# Reworking a Minibinder Against the Csn2 Protein

The target is the type II-A CRISPR-associated protein Csn2 from Eubacterium.

Target sequence: MRLVNSRYGINIEFRENEINTLIVEKPEFLTDVVQNIMKQIEGEEGDFVLSDNTSIKIDKDVVFIVNPFAIDFNNKKIINRLYEQLSDVGNDYIQEYNQINSSIVNTLDKITNQVSYNNITYNLEFEWKSLYKLYNVRIDDNCSSLFERIDEYIKILSNVYHSRLVVFLNLKDYLSMEQIQNLKQSCFYYKMHVLLIESVERYKSNQENIFVIDKDRCLIVK

Starting binder sequence, the first reference: GFEDALEELIETFPRIDRLELRIDREGDGDDEIVTLRLFVEVGGEEATMQKVVRPADDDAINRAFELLLEKFLDEYDYVKDHKFDDDDDDDDN

Predicted complex (target, then binder):
């Protein structure tokens, strides 16, 4: 897996059990880098190219966590993916589907016959996803610390969404060197790569590769 | 040109194990991008410093080279503490 941006000369190869950290010292350049990643995650065009030997895509395989305090285990993208996976399993429950659907339609018939309107109509079949929405099927969030919250979110991204790269902004403001090492190990276990984007150089942990874009837009690789 | 400046630094400062410039050109015409890469080895430590030049004109390339040298000398200021003595053949005059 390789991330390239020719505007800044970025060329990062992601290896297992390593963290890559991109330090962007000038606010103008940091803003540009962050905005490009955000746009490309939403499917818009930008200056970054992510590639490997497979069909990897920024809008499918990358998550950018700008504010770890605002991690939402049930955001629209995760819930949609969860409901797709649950529906694939639900399609094997044909008898249960037919029993539920018949009960709903029979009840709708009884209810709609109690009102004076002449031309009430409704669909005769439901989709599994509609049932999951009706019962607010969701992932429970009960973490007690910021690191535990991030660690649990990594598991969700890997298992539910199959993300392959997680990107953080200024994570070293909130996590110690030991916690960054634990994050690296967790991401390695869940087969995810890590990119840290930082505005200032702080500590360097073991097996961390540092890339600095300085105020003159020079790239320094340490 | 650039190679002579780098060779002079290597000859002057014994702690510099490698100081090598590579120039890569991509694209054509007005869309040409030139990347200068300075490969550094000092005291067992390795680094690369690079500058992307766009548009690629000779003045911009020269300024990029000078900028990379300045950053090298700023980052590795301690190499100045260990200098070859050009005239150290006769200590007892």
């Amino acid at each position: 897996m390789r991330l390239v941006n020719s505007r800044y000369g970025i060329n990062i190869e992601f290896r297992e059990n390593e963290i890559n950290t991109l330090i962007v010292e000038k606010p103008e350049f940091l803003t540009d880098v962050v905005q490009n990643i955000m746009k490309q995650i939403e499917g818009e065009e930008g200056d970054f190219v992510l590639s490997d030997n497979t069909s990897i895509k920024i809008d499918k395989d990358v998550v950018f966590i700008v504010n770890p305090f605002a991690i939402d285990f049930n955001n629209k993208k995760i819930i949609n993916r969860l409901y797709e996976q649950l529906s694939d399993v639900g399609n094997d429950y044909i008898q249960e589907y037919n029993q539920i659907n018949s009960s709903i339609v029979n009840t709708l018939d009884k209810i709609t016959n109690q009102v004076s309107y002449n031309n009430i109509t409704y669909n005769l079949e439901f989709e599994w996803k509609s049932l999951y929405k009706l019962y607010n099927v969701r992932i429970d969030d009960n973490c007690s610390s910021l690191f535990e919250r991030i660690d649990e979110y990594i598991k969700i991204l890997s298992n539910v969404y199959h993300s392959r790269l997680v990107v953080f902004l200024n994570l070293k403001d909130y996590l110690s060197m030991e916690q960054i090492q634990n994050l690296k190990q967790s991401c390695f276990y869940y087969k995810m790569h890590v990119l840290l984007i930082e505005s200032v150089e702080r500590y360097k942990s073991n097996q961390e590769n540092i890339f600095v874009i300085d105020k003159d837009r020079c790239l320094i690789v340490k | 040109g650039f190679e002579d400046a780098l060779e002079e630094l290597i000859e002057t400062f014994p702690r510099i194990d490698r100081l090598e410039l590579r120039i890569d050109r991509e694209g054509d015409g007005d869309d040409e991008i030139v990347t200068l890469r300075l490969f550094v080895e000092v005291g067992g430590e390795e680094a690369t410093m690079q500058k992307v030049v766009r548009p690629a004109d000779d003045d911009a390339i020269n300024r990029a080279f000078e900028l990379l040298l300045e950053k090298f000398l700023d980052e590795y200021d301690y190499v100045k503490d260990h200098k070859f003595d050009d005239d150290d053949d006769d200590d007892d005059n």

Every structure and outcome below is computed, not measured: with no laboratory test, each effect was judged by how a structure prediction model rated the interface.

## 1. T48F + K51N

Both edits fell on the binder's strand 3. T48 paired with target V221 through a backbone-backbone hydrogen bond. K51 used its side chain to hydrogen-bond the backbone of target D216 and lay against C218, though close to the like-charged R217.

The mutant ranked worse, so the reference stayed. F48 kept the backbone bond and added packing on V221, but N51 kept only its contact with C218, and nearby Q50 lost its bond to the backbone of G9. Asparagine is shorter than lysine and uncharged, which may be why the D216 bond disappeared.

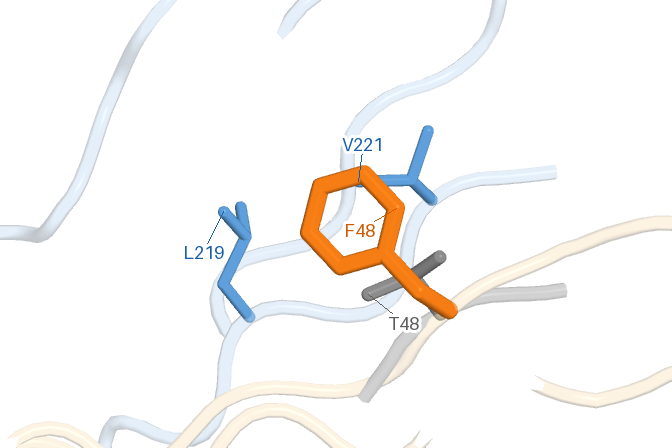
Close-up of T48F near target L219 and V221, with the old side chain in gray, the new one in orange and the target's residues in blue. In every panel, a dashed line is a polar contact in that particular model; only those that persist from model to model count as bonds in the text.

## 2. T48V + K51I + K71Q

This mutant changed T48 and K51 again and added K71, on the binder's helix 2. K71 formed salt bridges with target D214 and D216 and also packed against C218.

Computed binding went down sharply, and the reference was kept. The model could not place the mutant reliably, so no new contacts can be read. Glutamine is neutral and cannot form K71's salt bridges, a likely part of the loss, though three edits were made together.

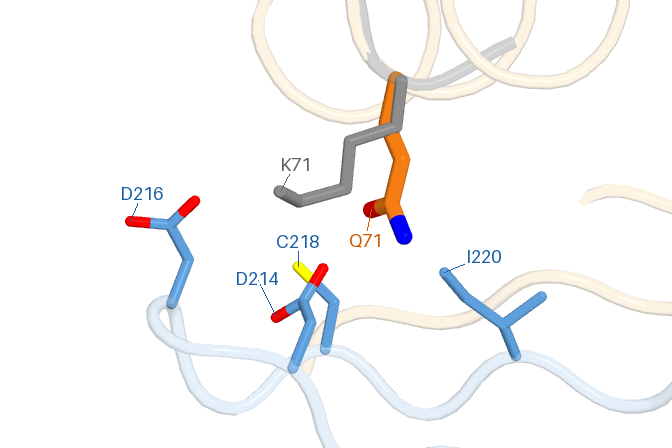
Close-up of K71Q, laid onto the earlier design's pose, with target D214, D216, C218 and I220.

## 3. E46Q + T48V + K71H

E46, on strand 3, only grazed target K222. T48 held its backbone bond to V221, and K71 its salt bridges to D214 and D216.

The mutant was expected to hurt binding badly, and the reference did not change. Again the prediction gave no trustworthy arrangement at the interface. Histidine is usually mostly neutral near physiological pH, so it is probably a weaker partner than lysine for two aspartates. The shares of E46Q and T48V remain unknown.

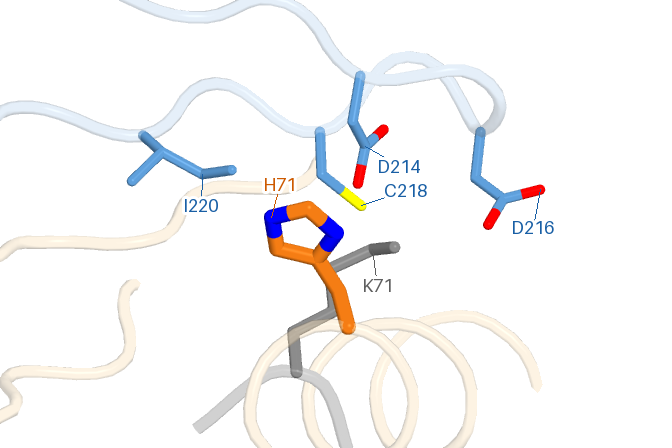
Close-up of K71H with target D214, D216, C218 and I220.

## 4. V34A + D58E

V34 sat on the binder's strand 2 and D58 on helix 2. Neither had a lasting contact with the target. One edit trimmed a nonpolar side chain; the other lengthened an acidic one while keeping its charge.

The prediction barely moved, and the reference was retained. A34 and E58 likewise stayed out of contact, which fits the flat result.

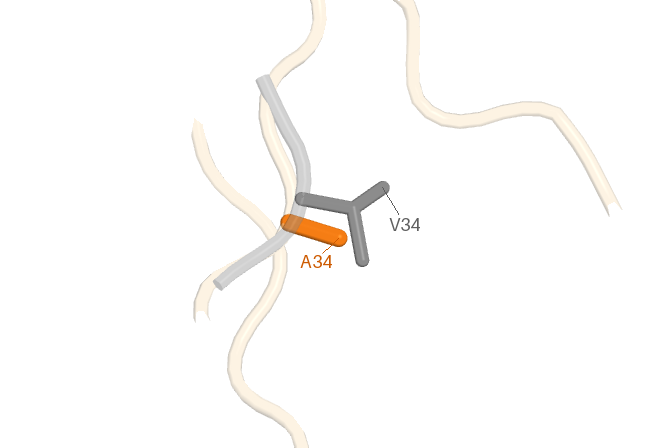
Close-up of V34A, with no target residue close enough to be drawn.

## 5. K51S + L68E

K51 was the strand 3 lysine bonded to the backbone of target D216. L68, on helix 2, lightly brushed C218. The edits replaced a long positive side chain with a small polar one, and a nonpolar side chain with a negative one.

In silico, the mutant underperformed the reference by a wide margin and was set aside. Its interface was too uncertain to interpret. Serine is too short to stand in for lysine, and glutamate brings charge to a nonpolar position; either could have contributed.

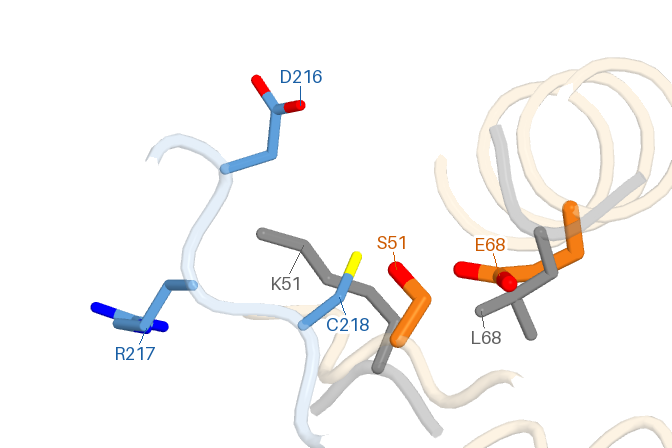
Close-up of K51S and L68E, laid onto the earlier design's pose, with target D216, R217 and C218.

## 6. Q50E + K71G

Q50, on strand 3, made a backbone-backbone hydrogen bond with target L219 and packed on it, while its side chain bonded to the backbone of G9. K71 supplied the salt bridges to D214 and D216.

The pair was computed to be strongly unfavorable, leaving the reference in place. No dependable contacts emerged. Glycine has no side chain to make salt bridges, so losing K71 probably mattered; the effect of Q50E cannot be separated here.

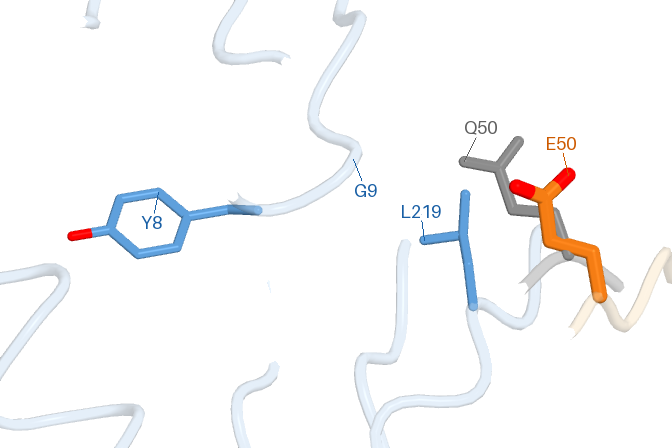
Close-up of Q50E with target Y8, G9 and L219.

## 7. Q50E + L67K

Here Q50E was paired with a different helix 2 edit. L67 packed against target D216 and C218, and the edit exchanged its nonpolar side chain for a positive one. K71 was left intact.

The mutant ranked far worse, and the reference carried on. Its binding arrangement was again unresolved. Lysine might have been drawn to D216, but any such gain did not rescue the design. A negative charge in place of the neutral Q50 is one plausible cause, and the loss of nonpolar L67 another.

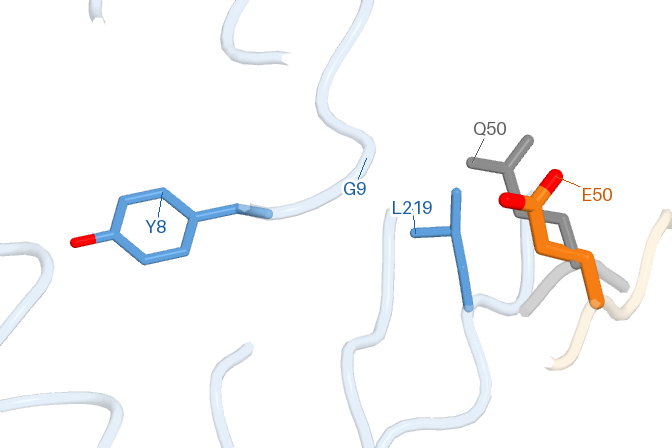
Close-up of Q50E with target Y8, G9 and L219.

## 8. A47V + Q50D + K51M

Three neighbors on strand 3 changed. A47 lightly touched target V221, Q50 held L219 and G9, and K51 reached the backbone of D216.

Computed binding dropped heavily, so the reference was unchanged. The model offered no firm contacts for the mutant. Methionine is long like lysine but lacks its charge and hydrogen-bonding group, so the D216 bond was probably lost. Aspartate also put a negative charge at position 50. The edits were not tested apart.

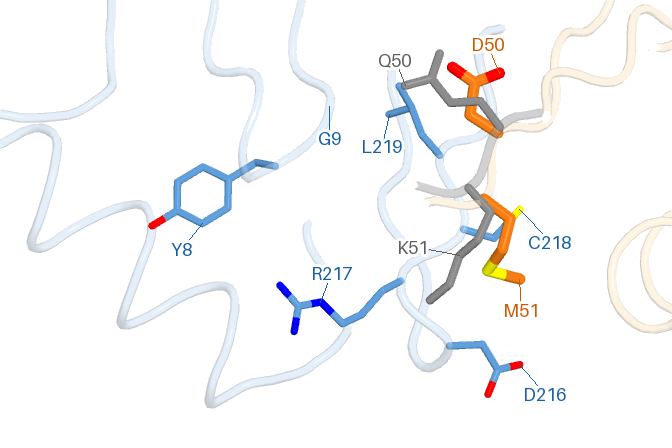
Close-up of Q50D and K51M with target Y8, G9, D216, R217, C218 and L219.

## 9. T48S + V52P + E75Y

T48 contributed its backbone bond to target V221. V52, near the end of strand 3, skimmed S6, R7, Y8 and G9. E75, on helix 2, had slight contact with K222.

The mutant ranked better and became the new reference. S48 preserved the backbone bond, P52 shifted to a light touch on R217, and Y75 packed on K222, while K71 lost its packing on D214. The aromatic ring's contact with K222 may have helped, but the gain belongs to the three edits together.

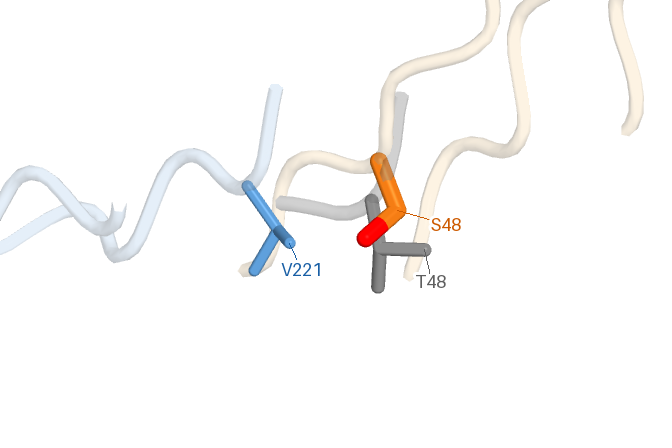
Close-up of T48S with target V221.

## 10. A47Q + M49I + L67Q

A47 made faint contact with target V221, M49 packed on I220 from strand 3, and L67 covered D216 and C218 from helix 2.

This combination was expected to hurt, and the reference held. Q47 now packed on I220 and P52 on Y8, but I49 had only light contact with C218, L219 and I220, and Q67 merely skimmed D216 and C218. Replacing nonpolar L67 with a polar amide probably weakened that patch.

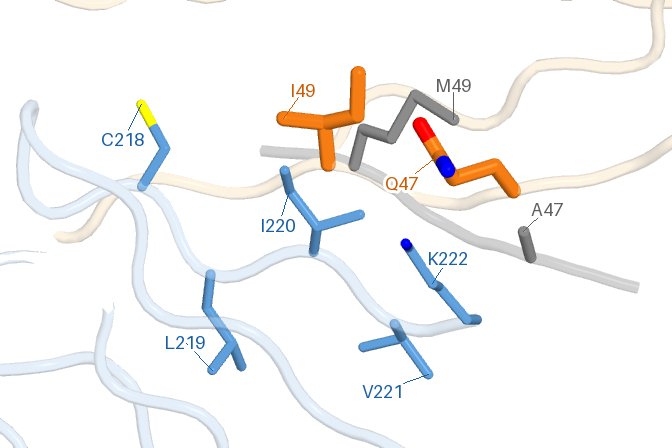
Close-up of M49I and A47Q with target C218, L219, I220, V221 and K222.

## 11. D17E + P52I

D17, on strand 1, was away from the target, and its edit kept the negative charge. P52 lightly touched target R217; the edit put a branched nonpolar side chain there.

The mutant outperformed the reference in silico and replaced it. E17 still made no lasting contact. I52 left R217 and grazed S6, R7, Y8 and G9 instead. That broader, though light, contact may account for the gain, but D17E was not tested alone.

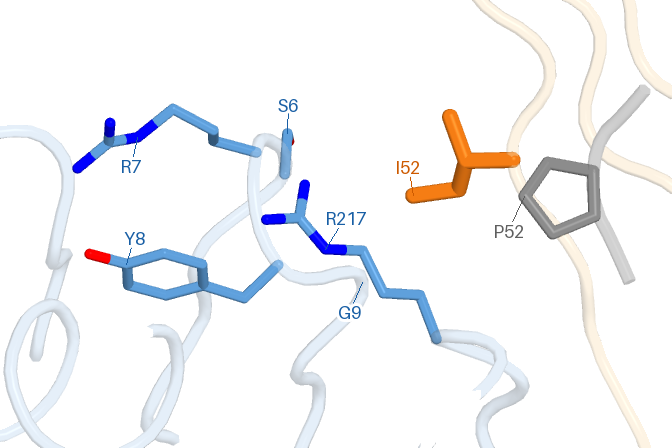
Close-up of P52I with target S6, R7, Y8, G9 and R217.

## 12. I52Y + L68I

I52 skimmed the target loop from S6 to G9, and L68 lightly touched C218. One edit brought in a larger aromatic side chain with a polar hydroxyl; the other exchanged one nonpolar side chain for another.

The mutant ranked worse, and the reference remained. Y52 reached only S6 and R7, and I68 had no steady contact. Thinner contact at both positions fits the decline without showing which edit mattered more.

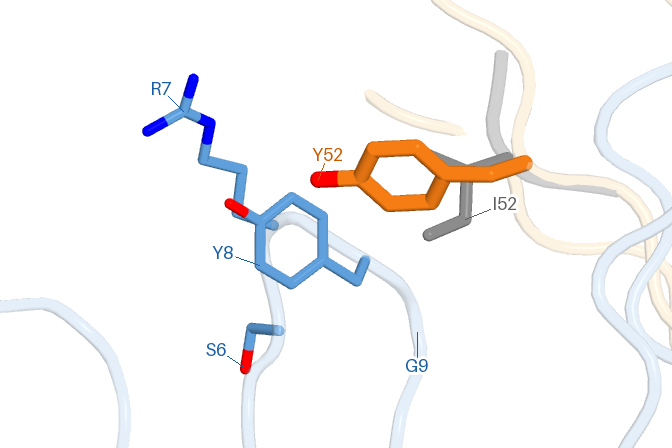
Close-up of I52Y with target S6, R7, Y8 and G9.

## 13. A47S + L68K

A47 lightly touched target V221 and K222, while L68 did the same to C218. The edits made position 47 slightly more polar and gave position 68 a positive charge.

Computed binding fell a long way, and the reference was not replaced. No reliable interface was predicted. Lysine's charge may suit the spot beside C218 poorly, but A47S changed at the same time.

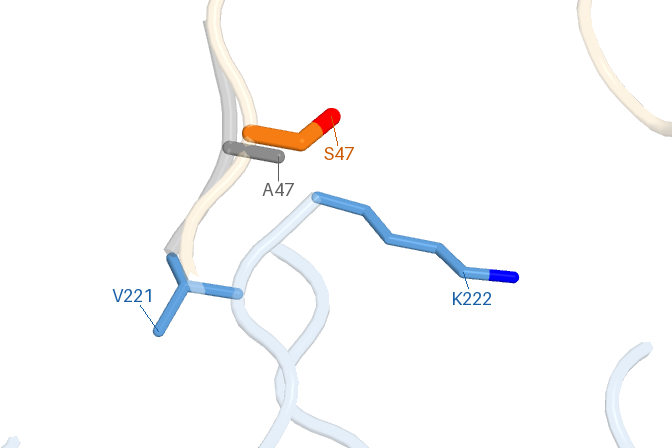
Close-up of A47S with target V221 and K222.

## 14. M49I + Y78E

M49 packed on target I220. Y78, on helix 2, had no steady contact with the target, and its edit replaced an aromatic side chain with an acidic one.

The pair was computed to be favorable and became the new reference. I49 kept the packing on I220, and E78 formed a salt bridge with K222 despite lying near the like-charged E201. The new opposite-charge pairing is a plausible source of the gain, though M49I may have contributed.

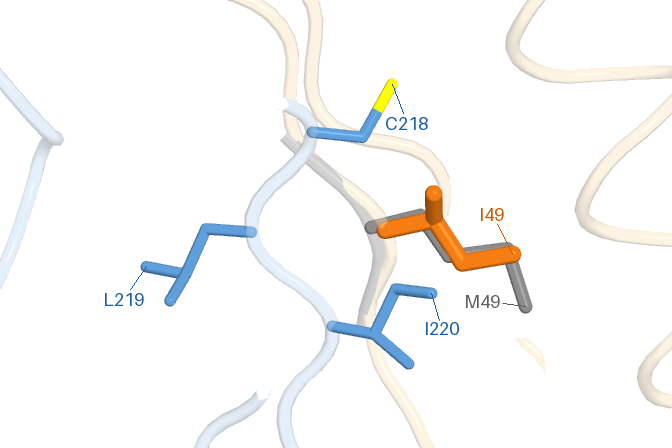
Close-up of M49I with target C218, L219 and I220.

## 15. F13Y + I52P

F13, in a binder loop, did not touch the target. I52 grazed S6, R7, Y8 and G9, and the edit returned proline to that position.

The mutant underperformed in silico, so the reference stood. Y13 remained out of contact, P52 moved back to a light touch on R217, and Y75 gained packing on K222. Losing the contacts along S6 to G9 probably outweighed that gain.

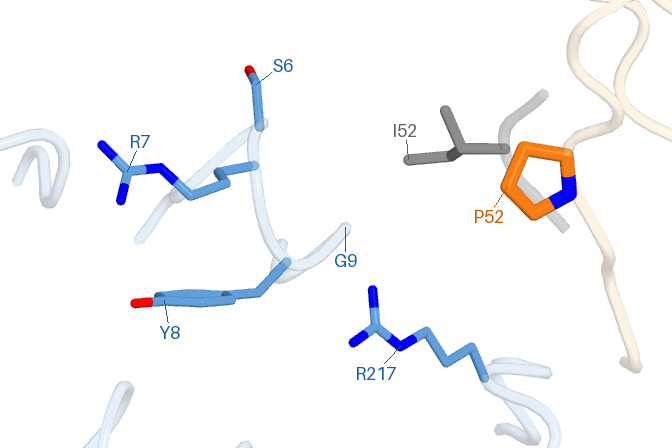
Close-up of I52P with target S6, R7, Y8, G9 and R217.

## 16. F13Y + I52P + D92P

The previous pair was repeated with D92P, an edit near the end of the chain in a loop without steady target contact.

This version also ranked worse than the reference, which was kept. P52 again touched only R217, Y75 again packed on K222, and neither Y13 nor P92 met the target. The same loss at position 52 is the likeliest reason, and D92P did not reverse it.

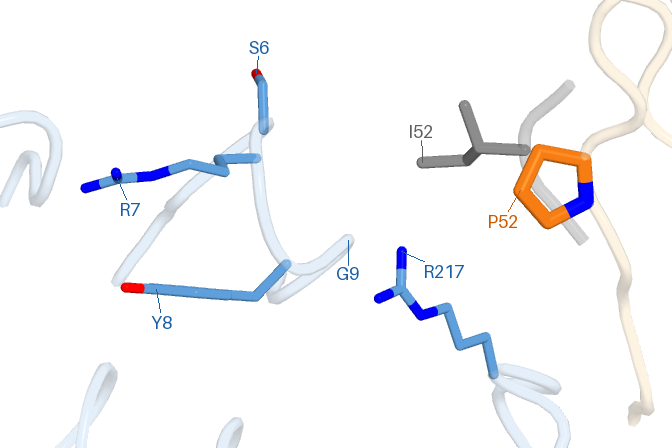
Close-up of I52P with target S6, R7, Y8, G9 and R217.

## 17. F2Y + P14R

F2 lay on helix 1 and P14 in a loop, both without steady target contact. The edits added a hydroxyl to one and a positive charge to the other.

The outcome was essentially level, and the reference was unchanged. Y75 packed on K222, yet the prediction did not improve; the contacts do not explain why.

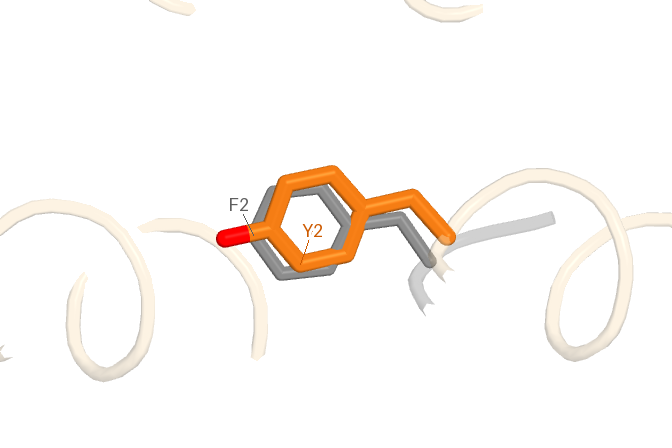
Close-up of F2Y, with no target residue close enough to be drawn.

## The final design

The best design was the mutant from trial 14, which ranked far better than the starting binder. It carries D17E, T48S, M49I, V52I, E75Y and Y78E.

Final binder sequence: GFEDALEELIETFPRIERLELRIDREGDGDDEIVTLRLFVEVGGEEASIQKIVRPADDDAINRAFELLLEKFLDYYDEVKDHKFDDDDDDDDN

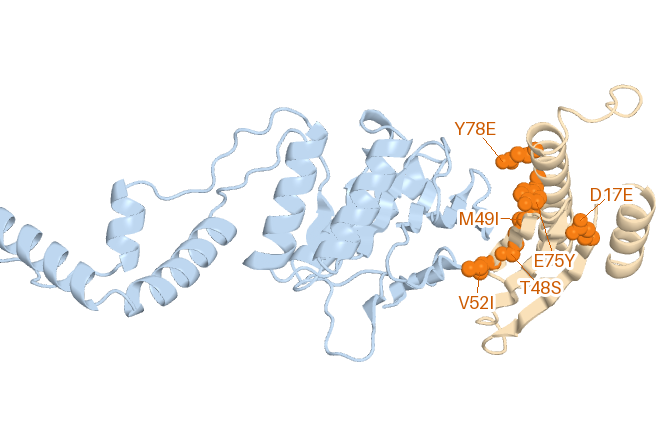
The whole final complex, with the target in pale blue, the binder in pale orange and the side chains that differ from the start as orange spheres.

## What this target wants from a binder

The predictions favor a strand laid along target residues 219 to 221, backed by a helix. On the strand, positions 48 and 50 pair through their backbones with V221 and L219. Serine served well at 48, and a neutral glutamine is the safer choice at 50, since every mutant with an acid there fell far behind. Position 49 needs a nonpolar side chain on I220; isoleucine worked in the final design.

Lysine is favored at 51, where it bonds to the backbone of D216, and at 71, where it pairs with D214 and D216. Every mutant that replaced either one lost ground, always alongside other edits. Leucine suits 67, facing D216 and C218, and 68, where both charged replacements came with large losses.

At 52, isoleucine looks better than proline, a preference seen in both directions but never in isolation. Glutamate at 78 is promising for its salt bridge with K222. Above all, the predictions advise against removing the lysines that face the aspartates, or placing charge where the binder needs a nonpolar contact.